# Reviewing a minibinder for a BppU N-terminal domain-containing protein

Target, a BppU N-terminal domain-containing protein from Aurantimonas coralicida (possibly a single domain): MAQPPTRLKRGDRSPIFDSVMRDRDGNPISLLGATARFLMRDATDRSNVVIVAPATIVNPLAVAPDPDLGRITYSWSATDTVTPGKFEAEVEVTFAGGIVETFPNVGYHDVIIEQDIA

Starting binder, 86 residues: MSKKERIKEMIKEVKKINEKYEEKLKKSKRYPKEEKEIKKYLKENGIEVIEDGKKKIVKFGDEEIRVYYLGLLLLMQMMKRAEANQ

Co-folded model of the target and the binder:
Amino acid sequence: MAQPPTRLKRGDRSPIFDSVMRDRDGNPISLLGATARFLMRDATDRSNVVIVAPATIVNPLAVAPDPDLGRITYSWSATDTVTPGKFEAEVEVTFAGGIVETFPNVGYHDVIIEQDIA
Amino acid sequence: MSKKERIKEMIKEVKKINEKYEEKLKKSKRYPKEEKEIKKYLKENGIEVIEDGKKKIVKFGDEEIRVYYLGLLLLMQMMKRAEANQ
Repeated sequence: MAQPPTRLKRGDRSPIFDSVMRDRDGNPISLLGATARFLMRDATDRSNVVIVAPATIVNPLAVAPDPDLGRITYSWSATDTVTPGKFEAEVEVTFAGGIVETFPNVGYHDVIIEQDIA
Repeated sequence: MSKKERIKEMIKEVKKINEKYEEKLKKSKRYPKEEKEIKKYLKENGIEVIEDGKKKIVKFGDEEIRVYYLGLLLLMQMMKRAEANQ
């Protein structure tokens, strides 16, 4: 299931990145004992990684049917949104025990930072 | 590392996580049907679970830890994830 792009104006810090980590059947996954980091790169120059930073696990203790199960956010820093462009993002989750997975498992989450008028 | 050694390391990690979240874990919702399935899975892998009030005692070889329901779920998930990734 594709999530709509995160879209904001240059220099804005809202909306934040906000996504539910899902398995291949589309079910939200438990993040108990996990850590996460947010990665973003220029969609037009894939060698240009622009963000690598810790992400926030909203509720590490969530289980179904908690709406926060699998939910991860990343709040933009002051410098994260200063350059307009199209970007590709993913979340790298390190599960308890050390196994690492990238979400979404296929493709990327799109982030669009638009030029503002001023 | 042998399967037994991997399970012992997982149990040690579950202990740390259970300690880190102790107060929140003791208040977490329990799911008796799902718990039965978790205990079945653990027993099939040589891991014994004994009820002790609100806690569960998890025994495997020389490892013994006390956890809440979510600690059992965590252990099963770690084991299944490791199997899928071998």

The site is largely hydrophobic. Binder helix 1 and the following loop lie against target loops carrying Leu32, Gly33, Pro60, Leu61 and Val63. Binder helix 3 shares this patch and extends to target Phe95, Ala96 and Ile99.

All structures and outcomes here are model predictions, untested by experiment. Each design is made from and compared with the template, the best design so far.

## Design 1: Gln77Tyr and Arg81Leu

In helix 3, Gln77 grazes target Ser30, while Arg81 rests on target Phe95 and Ile99. The swaps are strongly disfavored by the calculation. No reliable complex emerges. Leucine may lack arginine's reach, or tyrosine may crowd the interface.

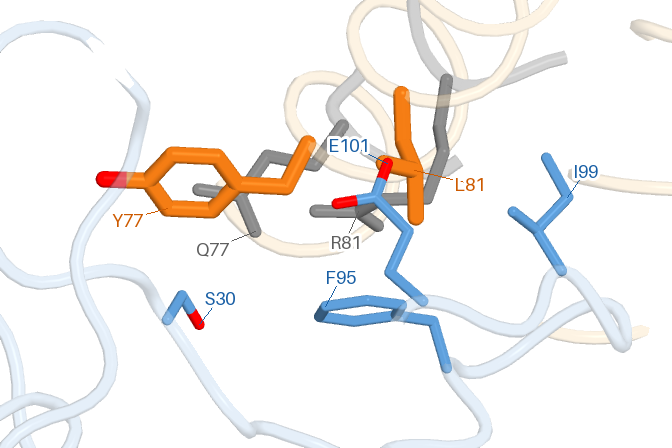
Arg81Leu and Gln77Tyr near target Ser30, Phe95 and Ile99, with old side chains gray, new ones orange and target residues blue. The close-ups each come from a single predicted structure, whose polar contacts are dashed; the text counts only contacts that most of the models share.

## Design 2: Tyr21Phe, Glu48Ile and Asn85Arg

Tyr21 in helix 1 covers target Leu32, Pro60 and Leu61. Asn85 in helix 3 meets target Ile99, and Glu48 in strand 1 makes no lasting contact. This design underperforms in silico. Arg85 retains its contact, but Phe21 only brushes target Leu32, suggesting that the hydroxyl helps seat the ring.

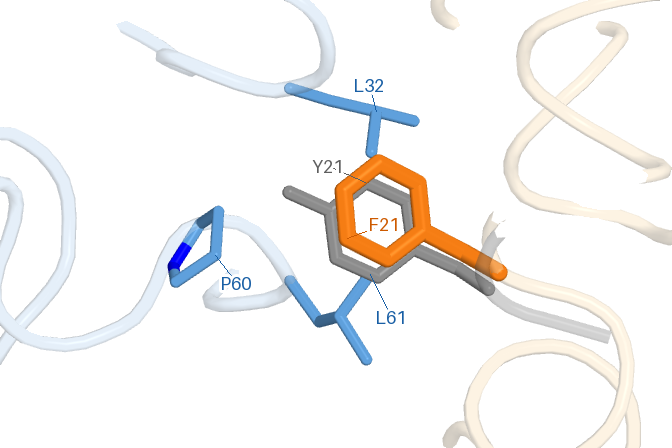
Tyr21Phe beside target Leu32, Pro60 and Leu61.

## Design 3: Glu13Gln and Met78Glu

Glu13 in helix 1 hydrogen-bonds to the backbone of target Gly97, and Met78 in helix 3 touches target Ala96. The pair is predicted to be neutral and is not kept. Both new residues contact target Ala96, and Glu78 takes over the backbone bond, perhaps offsetting its loss at binder position 13.

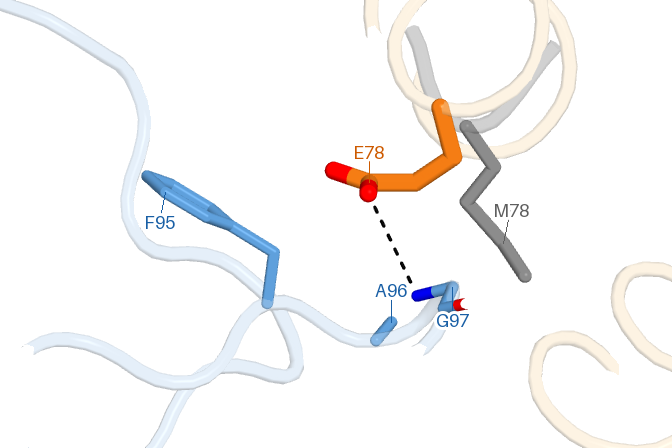
Met78Glu with target Phe95, Ala96 and Gly97.

## Design 4: Tyr21His and Leu70Tyr

Tyr21 and helix 3's Leu70 both press against target Leu61. Replacing them is predicted to be strongly deleterious. The binder's placement becomes uncertain, possibly because a smaller, polar ring and a bulky neighbor fit this hydrophobic patch poorly.

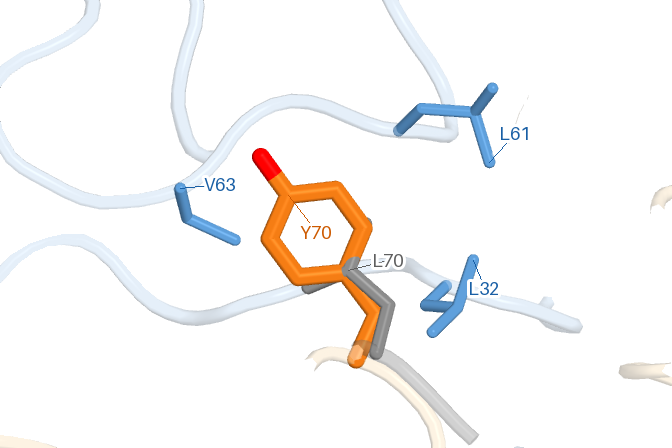
Leu70Tyr near target Leu32, Leu61 and Val63.

## Design 5: Glu13Met, Leu74Ala and Arg81Leu

Glu13 bonds to target Gly97, Leu74 in helix 3 meets target Leu32, and Arg81 spans target Phe95 and Ile99. The combination underperforms badly in silico, with no dependable pose. Methionine cannot replace the hydrogen bond and the other side chains shorten, so several contacts may weaken together.

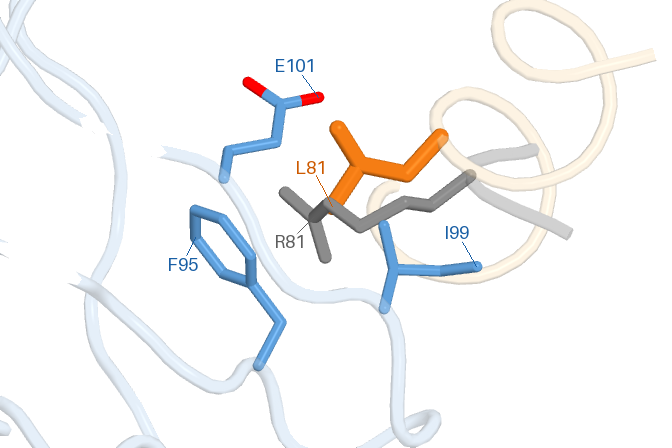
Arg81Leu beside target Phe95, Ile99 and Glu101.

## Design 6: Tyr31Trp and Arg81Val

The binder's loop residue Tyr31 leans on target Val63, and Arg81 on target Phe95 and Ile99. The calculation strongly disfavors these swaps and cannot place the binder confidently. Valine is short and suits helices poorly, though tryptophan's bulk could also be responsible.

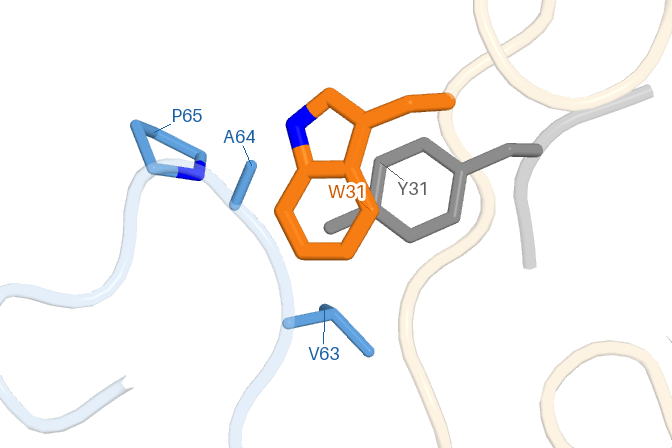
Tyr31Trp with target Val63, Ala64 and Pro65.

## Design 7: Tyr21Glu, Lys24Tyr and Tyr31Lys

Tyr21 and its helix 1 neighbor Lys24 contact target Leu61, while Tyr31 contacts target Val63. Together the swaps are predicted to be deleterious. The interface is unresolved. A carboxylate facing the target's leucines is a plausible cause, but no swap is isolated.

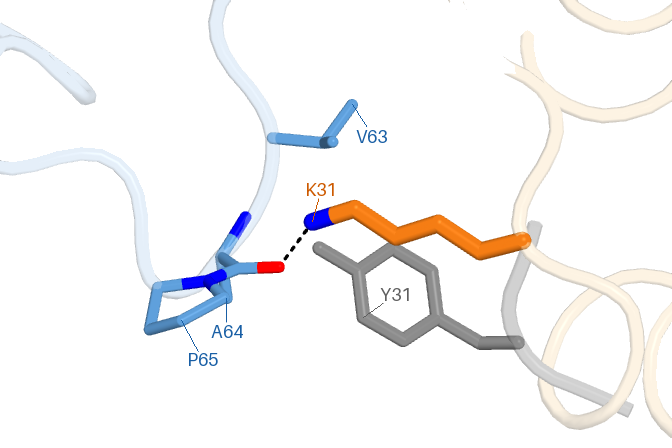
Tyr31Lys near target Val63, Ala64 and Pro65.

## Design 8: Lys24Arg, Arg81Tyr and Asn85Tyr

Lys24 touches target Leu61, and Arg81 and Asn85 share target Ile99. This design is heavily disfavored by the calculation. No trustworthy arrangement appears, and two rigid rings may fit this end of the site less well than the original side chains.

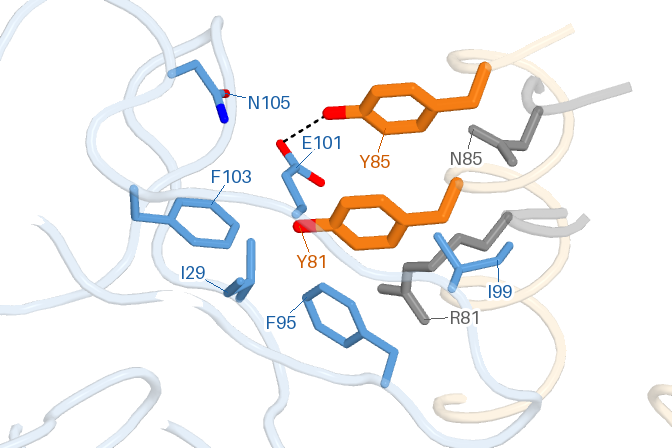
Arg81Tyr and Asn85Tyr with target Phe95, Ile99, Glu101 and Phe103.

## Design 9: Glu13Trp and Leu74Ile

Glu13 supplies the bond to target Gly97, and Leu74 sits on target Leu32. In silico, the pair underperforms, leaving the docking uncertain. Tryptophan cannot accept glutamate's hydrogen bond, and isoleucine's branching near the backbone may disturb packing.

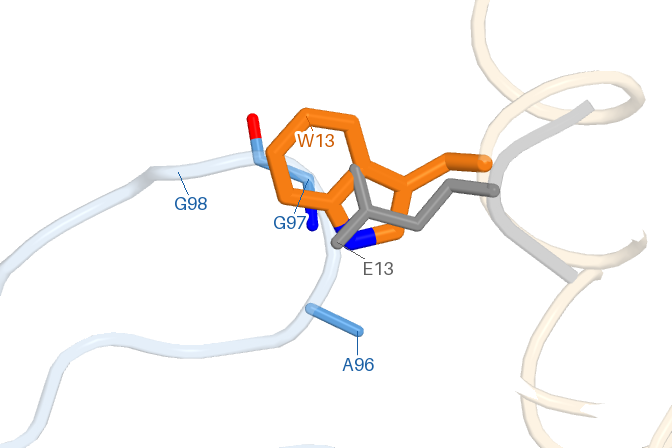
Glu13Trp beside target Ala96, Gly97 and Gly98.

## Design 10: Leu70Trp and Leu74Ile

These binder leucines contact target Leu61 and Leu32, respectively. Swapping both is predicted to be strongly deleterious. No convincing complex forms although both replacements are hydrophobic, which suggests that shape matters along this face of helix 3.

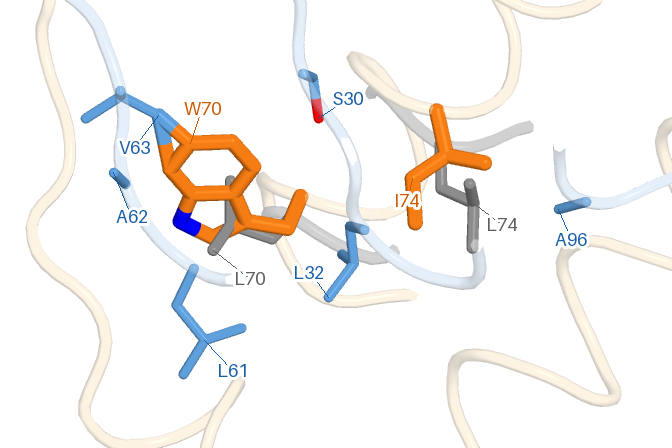
Leu70Trp and Leu74Ile near target Leu32, Leu61 and Val63.

## Design 11: Ile17Gln, Tyr31Arg and Arg81Lys

Ile17 in helix 1 lies against target Leu32 and Gly33. Tyr31 meets target Val63, and Arg81 meets target Phe95 and Ile99. The design underperforms severely in silico and has no reliable pose. Lysine keeps the charge but lacks arginine's flat guanidinium group, one possible explanation among the three swaps.

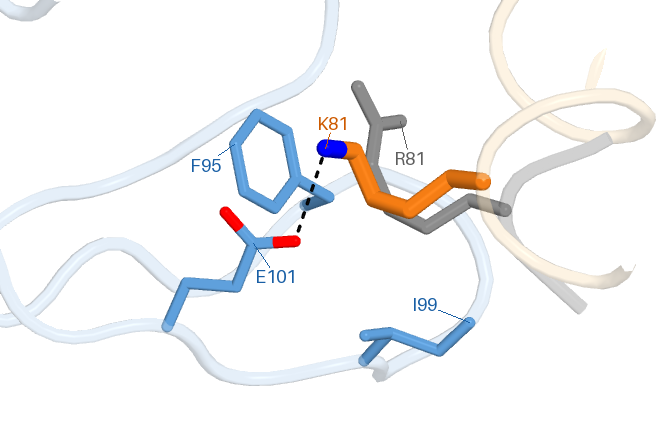
Arg81Lys with target Phe95, Ile99 and Glu101.

## Design 12: Lys24Val and Leu74Lys

Lys24 rests on target Leu61, and Leu74 on target Leu32. The calculation strongly disfavors this pair. The binding geometry is uncertain, but burying Lys74's charge against a leucine would probably be costly.

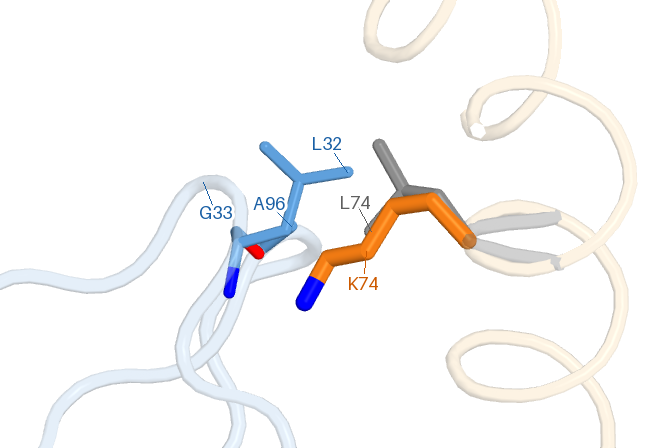
Leu74Lys, overlaid on the template's pose, near target Leu32, Gly33 and Ala96.

## Design 13: Glu13Arg, Tyr21Phe and Asn85His

Glu13 bonds to target Gly97, Tyr21 covers the target's leucine patch, and Asn85 touches target Ile99. The predicted effect is deleterious, with no clear docking. As in design 2, losing the tyrosine hydroxyl may contribute, as may the charge reversal at binder position 13.

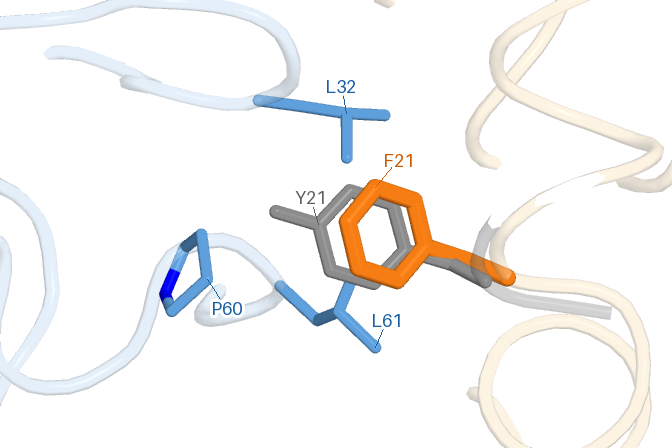
Tyr21Phe with target Leu32, Pro60 and Leu61.

## Design 14: Lys24Ala and Tyr31Lys

Lys24 lies against target Leu61, and Tyr31 against target Val63. The pair is predicted to be beneficial, and this design becomes the template. Ala24 preserves its contact, while Lys31 hydrogen-bonds to the backbone of target Ala64, a possible source of the gain. Design 7 also carries Lys31, so its accompanying swaps probably account for the different result.

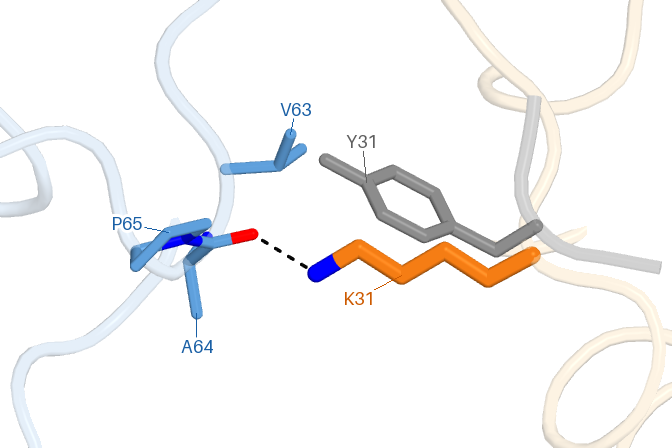
Tyr31Lys beside target Val63, Ala64 and Pro65.

## Design 15: Leu70Met and Gln77Ile

In this template, Leu70 contacts target Val63 and Gln77 skims target Ser30. The swaps underperform markedly in silico. Both local contacts persist, but Tyr21 loses target Leu32 and Ala24 loses target Leu61. Changes in helix 3 may therefore shift how helix 1 sits.

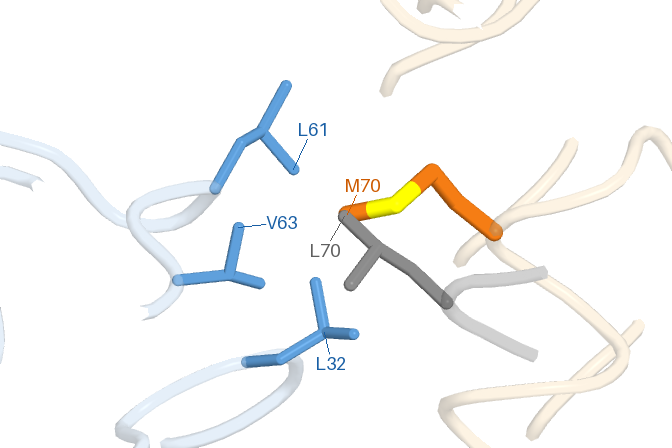
Leu70Met near target Leu32, Leu61 and Val63.

## Design 16: Leu70Lys and Leu74Glu

The binder's two leucines rest on target Val63 and Leu32. Making them charged is strongly disfavored by the calculation. No credible pose remains, probably because these nonpolar partners cannot compensate for stripping water from the charges.

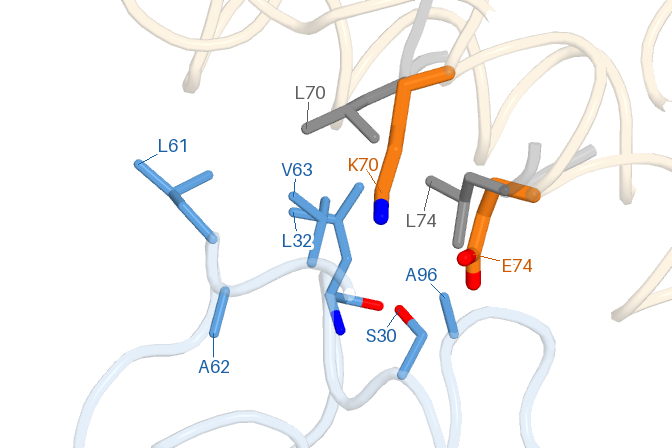
Leu70Lys and Leu74Glu with target Leu32, Leu61 and Val63.

## Design 17: Ile17Asn and Lys56Phe

Ile17 touches target Leu32 and Gly33, while Lys56 in strand 2 has no consistent target partner. This design outperforms the template in silico and replaces it.

Asn17 only grazes those residues, and Phe56 makes no stable contact. In helix 3, Leu73 gains target Leu32, Leu74 gains target Gly33, and Gln77 hydrogen-bonds to target Ser30. Meanwhile Tyr21, Ala24 and Arg81 release target Leu32, Leu61 and Ile99, respectively. The binder seems to resettle, though neither swap can be credited alone.

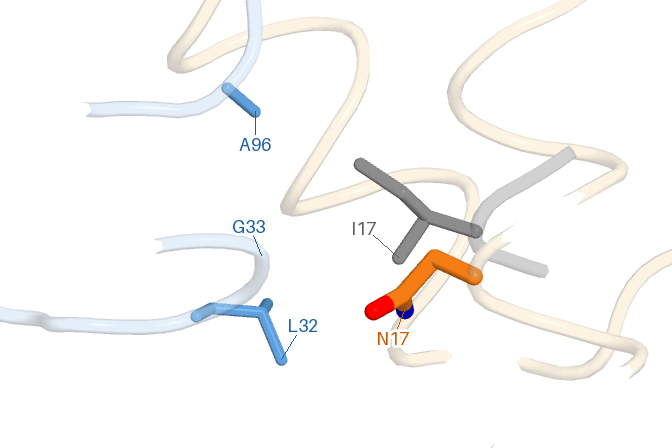
Ile17Asn beside target Leu32, Gly33 and Ala96.

## Design 18: Lys54Asp, Gly71Ile and Leu73Arg

Leu73 contacts target Leu32. Neither Lys54, in a binder loop, nor Gly71, in helix 3, steadily engages the target. The calculation favors these swaps, and all are kept.

Ile71 brushes target Leu32, Arg73 skims target Ser30, Ala62 and Val63, and Asp54 has no regular partner. Tyr21, Leu70 and Arg81 regain target Leu32, Val63 and Ile99, respectively, while Leu74 loses target Gly33 and Gln77 loses its bond. Restored hydrophobic packing may explain the gain better than the new residues' light contacts.

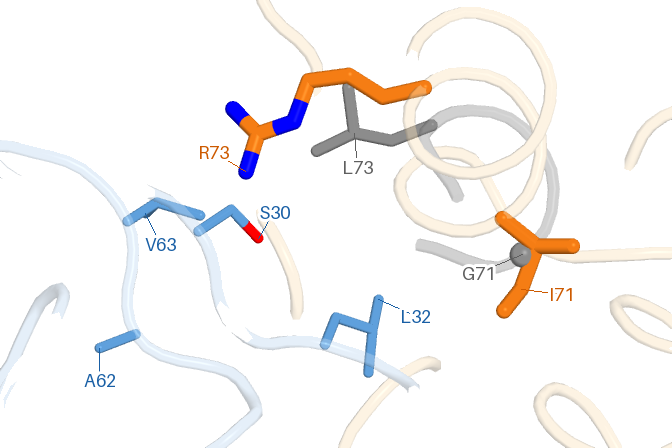
Leu73Arg and Gly71Ile near target Ser30, Leu32, Ala62 and Val63.

## The resulting binder

Design 18 is the best overall, far outperforming the start in silico with a confidently predicted interface. It carries Ile17Asn, Lys24Ala, Tyr31Lys, Lys54Asp, Lys56Phe, Gly71Ile and Leu73Arg.

Sequence: MSKKERIKEMIKEVKKNNEKYEEALKKSKRKPKEEKEIKKYLKENGIEVIEDGDKFIVKFGDEEIRVYYLILRLLMQMMKRAEANQ

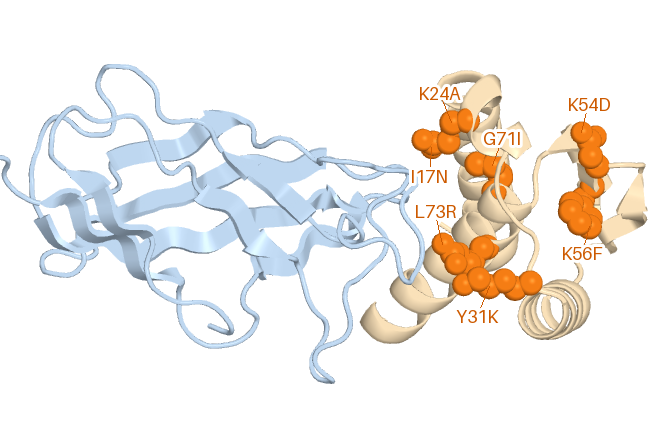
The whole complex, with the target pale blue, the binder pale orange and side chains changed from the start as orange spheres.

## What this target wants

The predictions favor close hydrophobic packing on the target's loops. Binder Tyr21 covers target Leu32, Pro60 and Leu61, supported by binder Ala24 and Leu25, while binder Leu70 and Leu74 meet target Val63 and Leu32. Farther along, long side chains suit the site: Met78 on target Ala96, and Arg81 across target Phe95 and Ile99, with binder Asn85 alongside.

They also favor hydrogen bonds to the target's backbone, from Glu13 to target Gly97 and from Lys31 to target Ala64. Binder Glu78 appears able to supply the former instead, and binder position 17 need not be hydrophobic.

Every design replacing binder Tyr21, Leu70, Leu74 or Arg81 is disfavored, though always with other swaps present. The predictions thus favor keeping these four, and avoiding charge or added bulk at the two leucines. Even conservative replacements deserve caution there, and the predicted gains come from changing other positions around this core.